# Mutating an antibody Fv against bacterial sulfite reductase

The target was a bacterial sulfite reductase, possibly a single domain of it.

Target sequence: METAELQDKIFAFVQAAKGKKKLKEKDIINGMSAETGIDKDVVKKAMRGMIDVGRLMYSYGGGASSVEIPSEEYLREKGLIK

Starting Fv: VH: QVQLQESGPGLVKPSETLSLTCTVSGFSISGPIWHWVRQAPGKGLEWLGVILSPRQGEYNTPFTSRLTISVDTSKNQFSLKLSSVTAADTAVYYCARDNDDGPLHWGQGTLVTVSS VL: EIVLTQSPDFQSVTPKEKVTITCRASQSIGNSLHWYQQKPDQSPKLLIKHASTLESGIPSRFSGSGSGTDFTLTINSLEAEDAATYYCQQVYKLPLTFGQGTKLEIK

In silico complex, binder last:
Amino acid sequence: METAELQDKIFAFVQAAKGKKKLKEKDIINGMSAETGIDKDVVKKAMRGMIDVGRLMYSYGGGASSVEIPSEEYLREKGLIK
Amino acid sequence: QVQLQESGPGLVKPSETLSLTCTVSGFSISGPIWHWVRQAPGKGLEWLGVILSPRQGEYNTPFTSRLTISVDTSKNQFSLKLSSVTAADTAVYYCARDNDDGPLHWGQGTLVTVSS
Amino acid sequence: EIVLTQSPDFQSVTPKEKVTITCRASQSIGNSLHWYQQKPDQSPKLLIKHASTLESGIPSRFSGSGSGTDFTLTINSLEAEDAATYYCQQVYKLPLTFGQGTKLEIK
Repeated sequence: METAELQDKIFAFVQAAKGKKKLKEKDIINGMSAETGIDKDVVKKAMRGMIDVGRLMYSYGGGASSVEIPSEEYLREKGLIK
Repeated sequence: QVQLQESGPGLVKPSETLSLTCTVSGFSISGPIWHWVRQAPGKGLEWLGVILSPRQGEYNTPFTSRLTISVDTSKNQFSLKLSSVTAADTAVYYCARDNDDGPLHWGQGTLVTVSS
Repeated sequence: EIVLTQSPDFQSVTPKEKVTITCRASQSIGNSLHWYQQKPDQSPKLLIKHASTLESGIPSRFSGSGSGTDFTLTINSLEAEDAATYYCQQVYKLPLTFGQGTKLEIK
């Protein structure tokens, strides 16, 4: 499976949880590895690549971290879009 | 038993960059979240920012243009760089460990004075 | 930004008395609030986490209560060593914020 295809599946996984469940990094890694059969280290690298380019972000709330889809406002603040 | 030790120059000239290191012992920094907090003499506590991963730091609004928090996992160290400092940046600087409960355990702090 | 307002700013108290410090959040933060004690020339020390959970090693005369917007730190029988400045902190969302502090002194 190509990295871009895996990343699209990761995005869909995070999007499906939006407004329903806060996902930790390991929830995504474990869930996608179980769903796709792809090695956890490969899933982790793909997911972190999405964070590097602003397709996903870490979020902090309630004293805990999670992985979310960033708003356009956040992306502009970080200089990732215009 | 986690130990946190802030280190760096105690004196920084105005307009220069304040640079601090937090050294962590007894624990690998590849997992938990790490914060920087400061306290001006006789004043309250001010949260500066957090590093959520080697690739993502989040900073308090007044510092977004001047503050960088980074991590070096090979040295078990965090760093803080605060550019263009003024006397208002004189403070005791603390690093603090967050294990998904907030910044619960703090270093002993290091005083940084910004003066000509 | 979530503003935390502590009350009182300062209190002079007699040993053995009950002391109550309040912290009000500008919006609901659930139980995502911690209490710290800071003595002169020391780093802050965690007392209470998640509004009401006593940290290991902290004397049982300290307790916390509240949720949402209104929180209370209680020292049930004040001791001389409790003279310090107390801070609440919200960990609900970034930026993390502290209350302005409450200074307790012994009469």

All structures and outcomes here were computed, and none has been checked by experiment.

## 1. H:Ile33→Phe

H:Ile33, in CDR-H1, rested against the target's Tyr60. (H: and L: mark the antibody's heavy and light chains, each numbered sequentially; target residues have no prefix.) By the model's reckoning, H:Ile33→Phe made a stronger binder than the starting design, and it was kept. The ring reached Tyr58 and Ser65 as well as Tyr60. Covering both tyrosines probably outweighed the loss of a hydrogen bond between H:Gln56 and Tyr74.

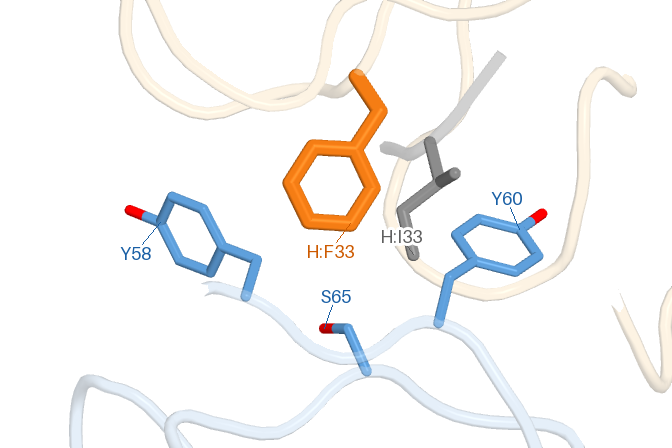
H:Ile33→Phe, with the old side chain gray, the new one orange, and the target's Tyr58, Tyr60 and Ser65 blue. Each close-up shows one of several predicted models, with close polar atoms joined by dashes; the description keeps to bonds found in a majority of the models.

## 2. H:Asp101→Glu/L:Val91→Asn

H:Asp101 had no lasting target contact at this point, and L:Val91 only grazed Tyr60 and Gly63. In a word, the prediction for this pair was better, and both were carried forward. L:Asn91 hydrogen-bonded to Tyr60 through its side chain and backbone, and also to the Gly63 backbone, while H:Glu101 found no steady partner. An amide plausibly suited those polar groups, though neither mutation was tested alone.

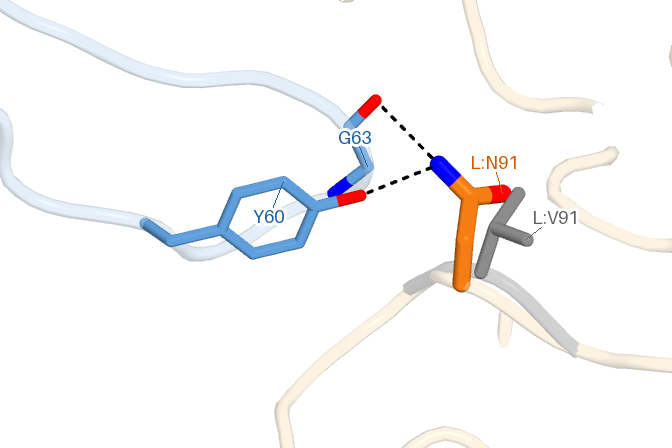
L:Val91→Asn beside Tyr60 and Gly63, with the old binder superposed on the new pose.

## 3. L:Asn31→Ser

L:Asn31, in CDR-L1, made no persistent contact with the target. Predicted affinity with serine was essentially unaltered, and the mutation was not kept. Serine was equally uninvolved, which probably explains the result.

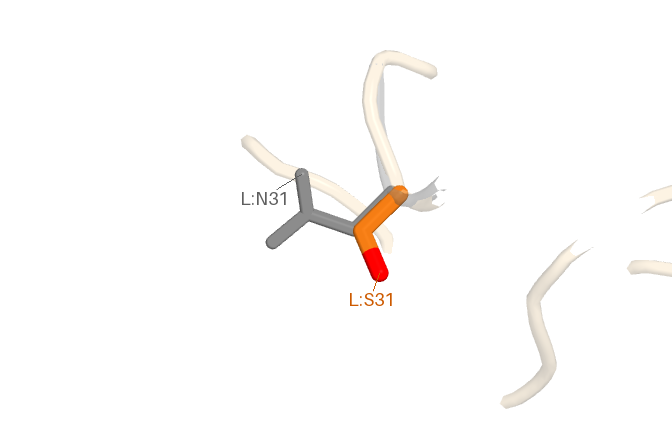
L:Asn31→Ser, with the old binder superposed on the new pose and no target residue near enough to draw.

## 4. H:Pro54→Arg

H:Pro54, in CDR-H2, lay against Asp52. With arginine in its place, modelled binding appeared unaffected, and proline stayed. Despite their opposite charges, the arginine only brushed Asp52 and formed no salt bridge.

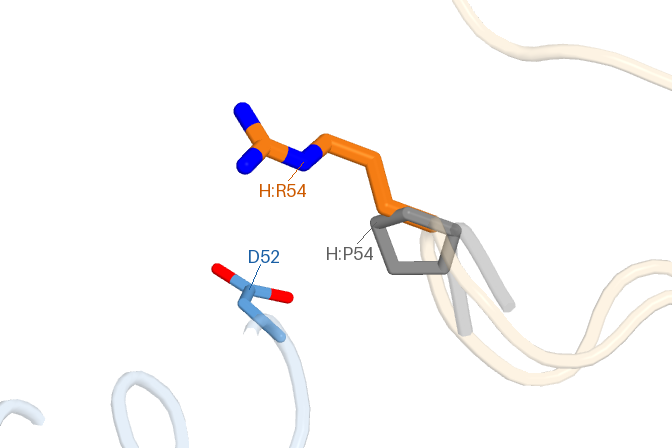
H:Pro54→Arg beside the target's Asp52.

## 5. H:Leu52→Phe/H:Asp100→Gly

H:Leu52 contacted Tyr58, while H:Asp100, in CDR-H3, sat against Ser65 and hydrogen-bonded to its side chain and backbone. The predicted effect of the pair was strongly unfavorable, and it was dropped. H:Phe52 touched both Tyr58 and Tyr60, and H:Gly100 held Ser65 by a backbone bond alone. Crowding by the ring or a looser grip on Ser65 could have been responsible.

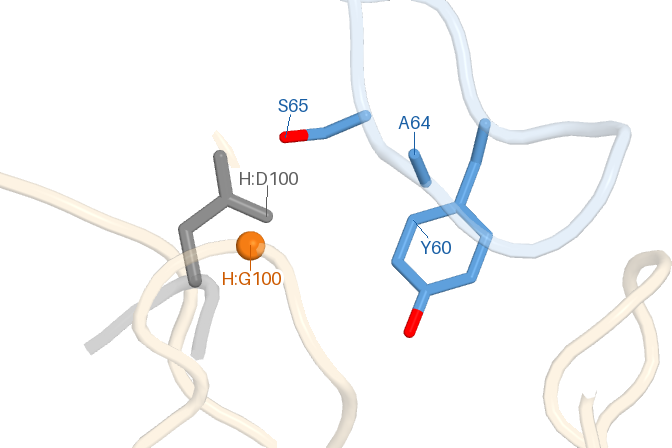
H:Asp100→Gly with Tyr60, Ala64 and Ser65.

## 6. H:Ser30→Asp/H:Asp100→Gly

H:Ser30 just reached Arg48, and H:Asp100 held Ser65. With both replaced, the computed association seemed to deteriorate, and neither mutation was kept. H:Asp30 still only skimmed Arg48, and the glycine lightly touched Gly63 and Ala64. H:His35 gained contact with Tyr60, but that apparently did not make up for losing the Ser65 bonds.

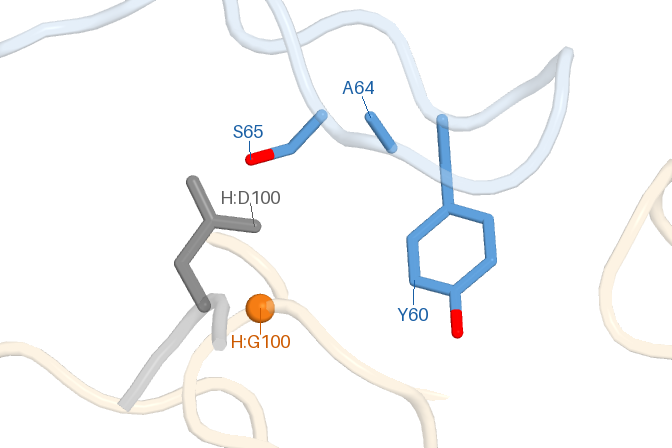
H:Asp100→Gly in this variant, with Tyr60, Ala64 and Ser65.

## 7. H:Arg55→Gly

H:Arg55, in CDR-H2, hydrogen-bonded to the Asp52 backbone and lay along Asp52, Val53 and Leu80. The model judged the glycine variant a weaker binder than the best design so far, so arginine remained. Glycine managed only a glancing contact with Lys78. The long side chain probably mattered both for covering this patch and for donating to a backbone carbonyl.

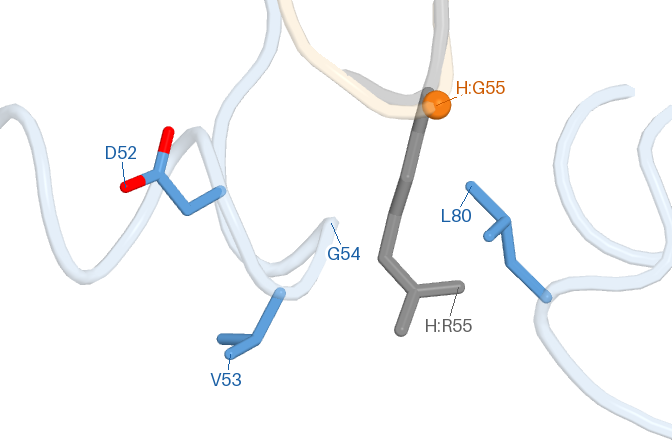
H:Arg55→Gly with Asp52, Val53, Gly54 and Leu80.

## 8. H:Gly31→Ser/H:Asp100→Glu

H:Gly31 grazed Arg48, and H:Asp100 was bonded to Ser65. My one-word summary of this prediction would be worse, and the pair was set aside. Both new residues engaged Arg48, the serine by a hydrogen bond and the glutamate by a salt bridge. However, H:Glu100 gave up Ser65 and came close to the like-charged Glu25, which may have cost more than was gained.

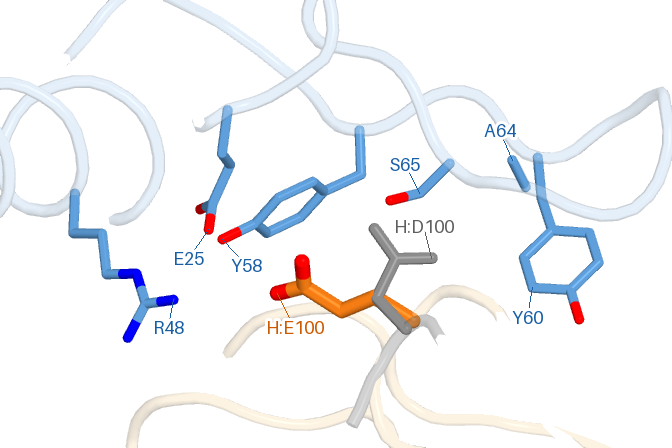
H:Asp100→Glu with Glu25, Arg48, Tyr58, Tyr60, Ala64 and Ser65.

## 9. H:Pro103→Ile

H:Pro103, in CDR-H3, had no stable contact with the target. Predicted affinity was compromised by isoleucine, and proline was retained. Isoleucine made no stable contact either, and H:Asp100 even gained one with Ala64, so the contacts do not explain the result. Proline may have helped hold the loop's shape.

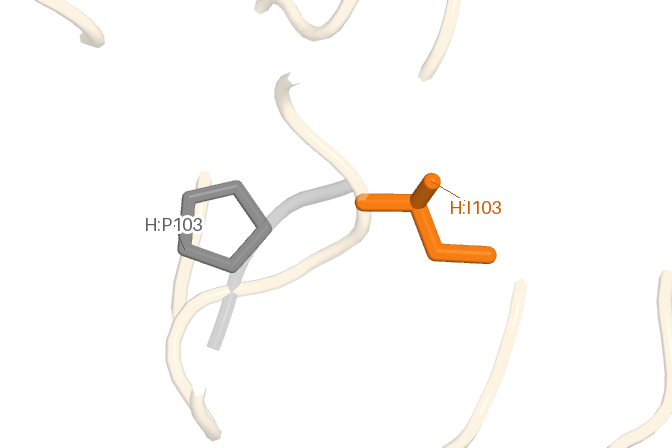
H:Pro103→Ile, with no target residue close enough to show.

## 10. H:Ile29→Asp/H:Ser30→Asp/H:Asp100→Gly/H:Gly102→His

H:Ile29 and H:Gly102 had no steady target partners, H:Ser30 brushed Arg48, and H:Asp100 held Ser65. In the presence of all four mutations, predicted binding appeared enhanced, and this became the best design so far.

H:Asp29 formed a salt bridge with Lys44, and H:Gly100 bonded to Ala64 backbone to backbone. H:Asp30 and H:His102 made no lasting contacts. Nearby, H:Glu101 paired with Lys24, the H:Asn99 backbone bonded to Ser65, and H:Pro32 settled against Tyr58, while L:Asn91 lost a hydrogen bond to Tyr60.

H:Ser30→Asp/H:Asp100→Gly had fared worse in variant 6, so one or both of the other mutations made the difference in this combination. The Lys44 salt bridge is an attractive explanation, but a rearranged CDR-H3 could also have contributed.

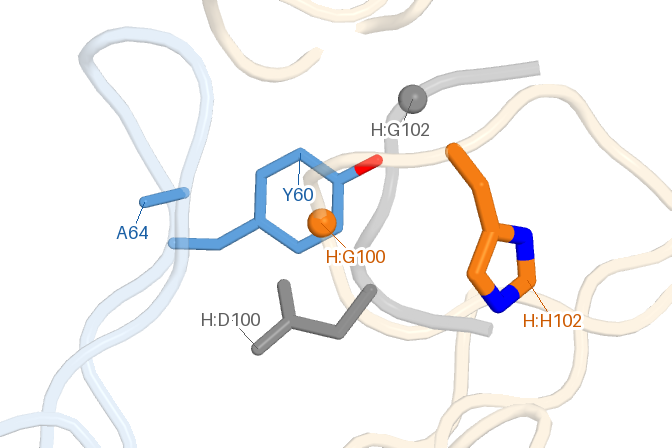
H:Asp100→Gly/H:Gly102→His with Tyr60 and Ala64, the old binder superposed on the new pose.

## 11. H:Phe33→Ile/H:Leu52→Phe/H:Gly57→Thr/L:Ser32→Ala

H:Phe33 covered Tyr58, Tyr60 and Ser65, and H:Leu52 now touched both tyrosines. H:Gly57 and L:Ser32 merely skimmed Lys78 and Gly63, respectively. The computed effect on binding was highly unfavorable, and the set was discarded. H:Ile33 kept only a faint contact with Ser65, while the other three positions touched much what they had before. H:Ser53 also left Tyr58. Poorer packing on the tyrosines seems the likeliest cause, though this variant could not isolate it.

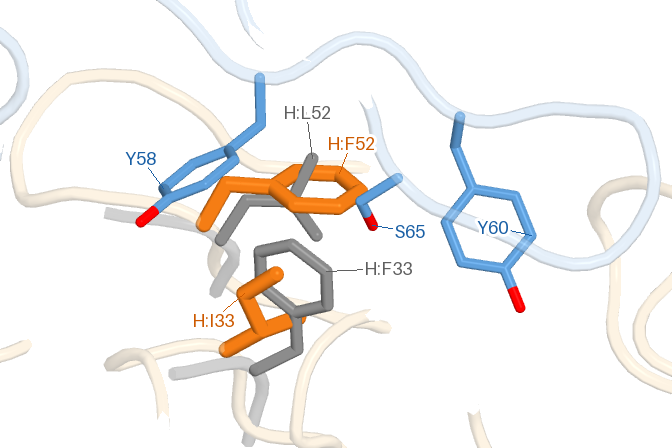
H:Phe33→Ile/H:Leu52→Phe with Tyr58, Tyr60 and Ser65.

## 12. H:Leu52→Phe/H:Asp98→Arg

H:Leu52 lay on both tyrosines, and H:Asp98, in CDR-H3, pressed against Tyr60 and hydrogen-bonded to it. With these mutations, the modelled association seemed to deteriorate sharply, and neither was adopted. The arginine preserved both Tyr60 interactions and added a bond to the Gly63 backbone. However, H:Phe52 and H:Phe33 no longer lay on Tyr60, and H:Pro32 and H:Ser53 came off Tyr58. The two larger side chains may have pushed the surrounding packing apart.

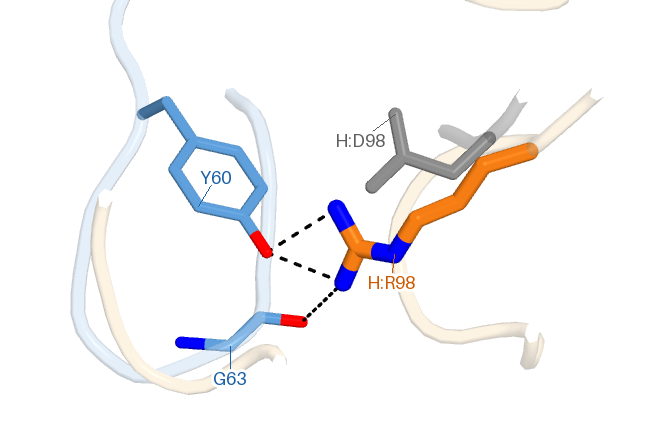
H:Asp98→Arg with Tyr60 and Gly63.

## 13. H:His35→Val

H:His35, in CDR-H1, leaned against Tyr60. By the model's estimate, the valine variant bound more weakly than the best design so far, and histidine stayed. Valine made no steady target contact, probably because it was too short to reach the tyrosine.

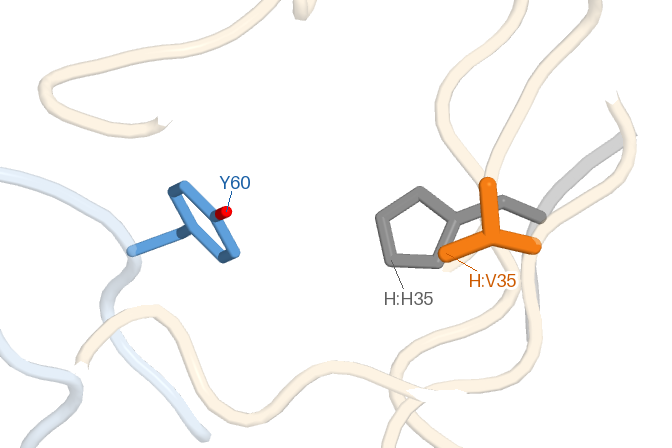
H:His35→Val beside Tyr60.

## 14. H:Gly100→Asp/L:Asn91→Val

These mutations restored two starting residues. H:Gly100 had been bonded to the Ala64 backbone, and L:Asn91 by now only grazed Tyr60. In a word, the prediction was worse, so neither reversion was kept. The aspartate regained its Ser65 bonds, and the valine made a backbone bond with Gly63, but H:Asn99 lost Ser65 and H:Glu101 lost Lys24. Glycine may have suited this arrangement of CDR-H3 better, although the light-chain mutation could share the blame.

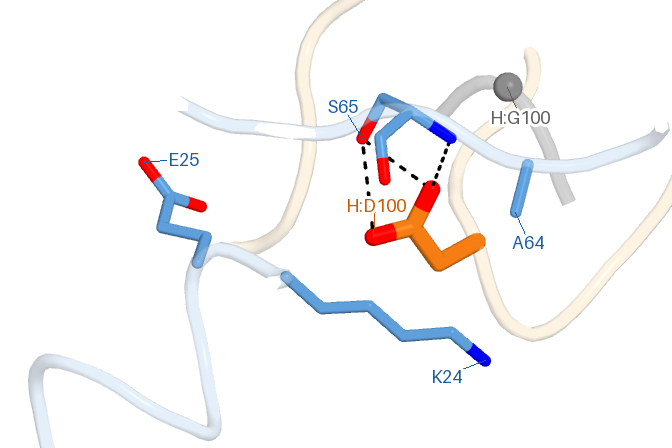
H:Gly100→Asp with Lys24, Glu25, Ala64 and Ser65, the old binder superposed on the new pose.

## 15. H:Phe33→Ile

H:Phe33, which spanned Tyr58, Tyr60 and Ser65, was here reverted alone. Predicted affinity was severely compromised, and phenylalanine stayed. Isoleucine scarcely reached Ser65 and missed both tyrosines, and H:Arg55 lost its bond to the Asp52 backbone. Together with variant 1, this suggested that the aromatic ring anchored the interface.

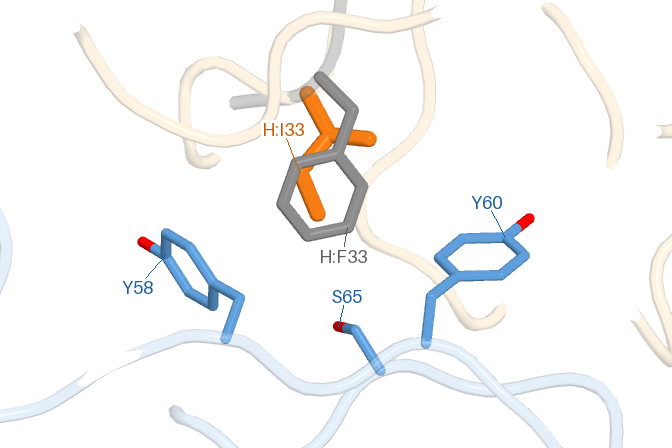
H:Phe33→Ile with Tyr58, Tyr60 and Ser65.

## 16. H:His35→Tyr/H:Arg55→Asp

H:His35 contacted Tyr60, while H:Arg55 rested on Val53 and bonded to the backbones of Asp52 and Val53. In the presence of this pair, computed binding appeared greatly diminished, and it was rejected. H:Tyr35 hardly met Tyr60, and H:Leu52 and H:Asp98 lost their packing there, perhaps through crowding. H:Asp55 only brushed Asp52, Tyr74 and Lys78. A carboxylate cannot donate hydrogen bonds to carbonyls, and Asp52 may also have repelled it.

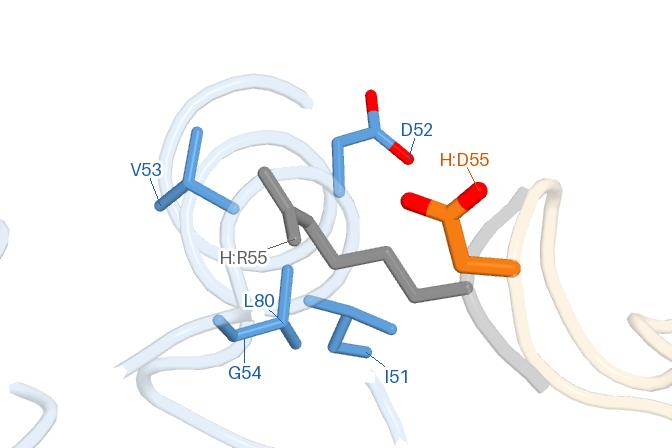
H:Arg55→Asp with Ile51, Asp52, Val53, Gly54 and Leu80.

## The resulting design and the target's preferences

Variant 10 was the best overall and was predicted to bind far better than the start, with a confidently modelled interface. It carried H:Ile29→Asp/H:Ser30→Asp/H:Ile33→Phe/H:Asp100→Gly/H:Asp101→Glu/H:Gly102→His/L:Val91→Asn.

Final Fv: VH: QVQLQESGPGLVKPSETLSLTCTVSGFSDDGPFWHWVRQAPGKGLEWLGVILSPRQGEYNTPFTSRLTISVDTSKNQFSLKLSSVTAADTAVYYCARDNGEHPLHWGQGTLVTVSS VL: EIVLTQSPDFQSVTPKEKVTITCRASQSIGNSLHWYQQKPDQSPKLLIKHASTLESGIPSRFSGSGSGTDFTLTINSLEAEDAATYYCQQNYKLPLTFGQGTKLEIK

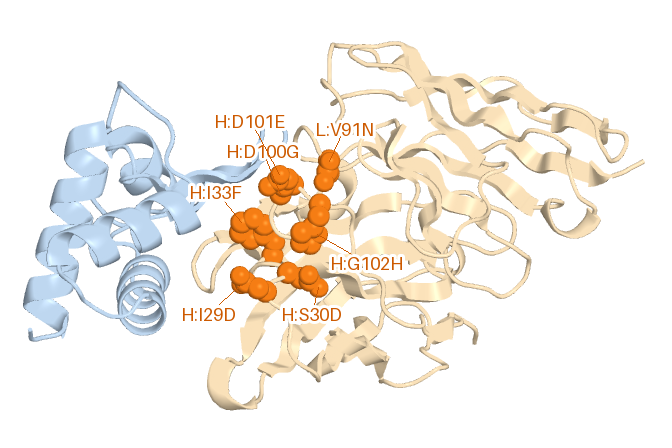
The final complex, with the target pale blue, the binder pale orange, and side chains that differ from the start as orange spheres.

Above all, the predictions favored a snug enclosure of the target's Tyr58 and Tyr60. The clearest preference was for the aromatic H:Phe33, supported by H:His35, the aliphatic H:Leu52, L:Leu94 and L:Leu96, and the hydrogen-bonding H:Asp98. Beside this core, they favored a long hydrogen-bond donor, H:Arg55, against Asp52 and Val53.

The favored design also met the stretch from Gly62 to Ser65 with backbone hydrogen bonds, and set the acidic H:Asp29 and H:Glu101 opposite Lys44 and Lys24. Those two acids and H:Gly100 were supported only in combination with other mutations.

The predictions argued against shrinking H:Phe33, H:His35 or H:Arg55, and against exchanging H:Pro103 for isoleucine. Extra bulk at H:His35, H:Leu52 or H:Asp98 also looked best avoided: although it was never tried alone, every variant carrying it fared far worse.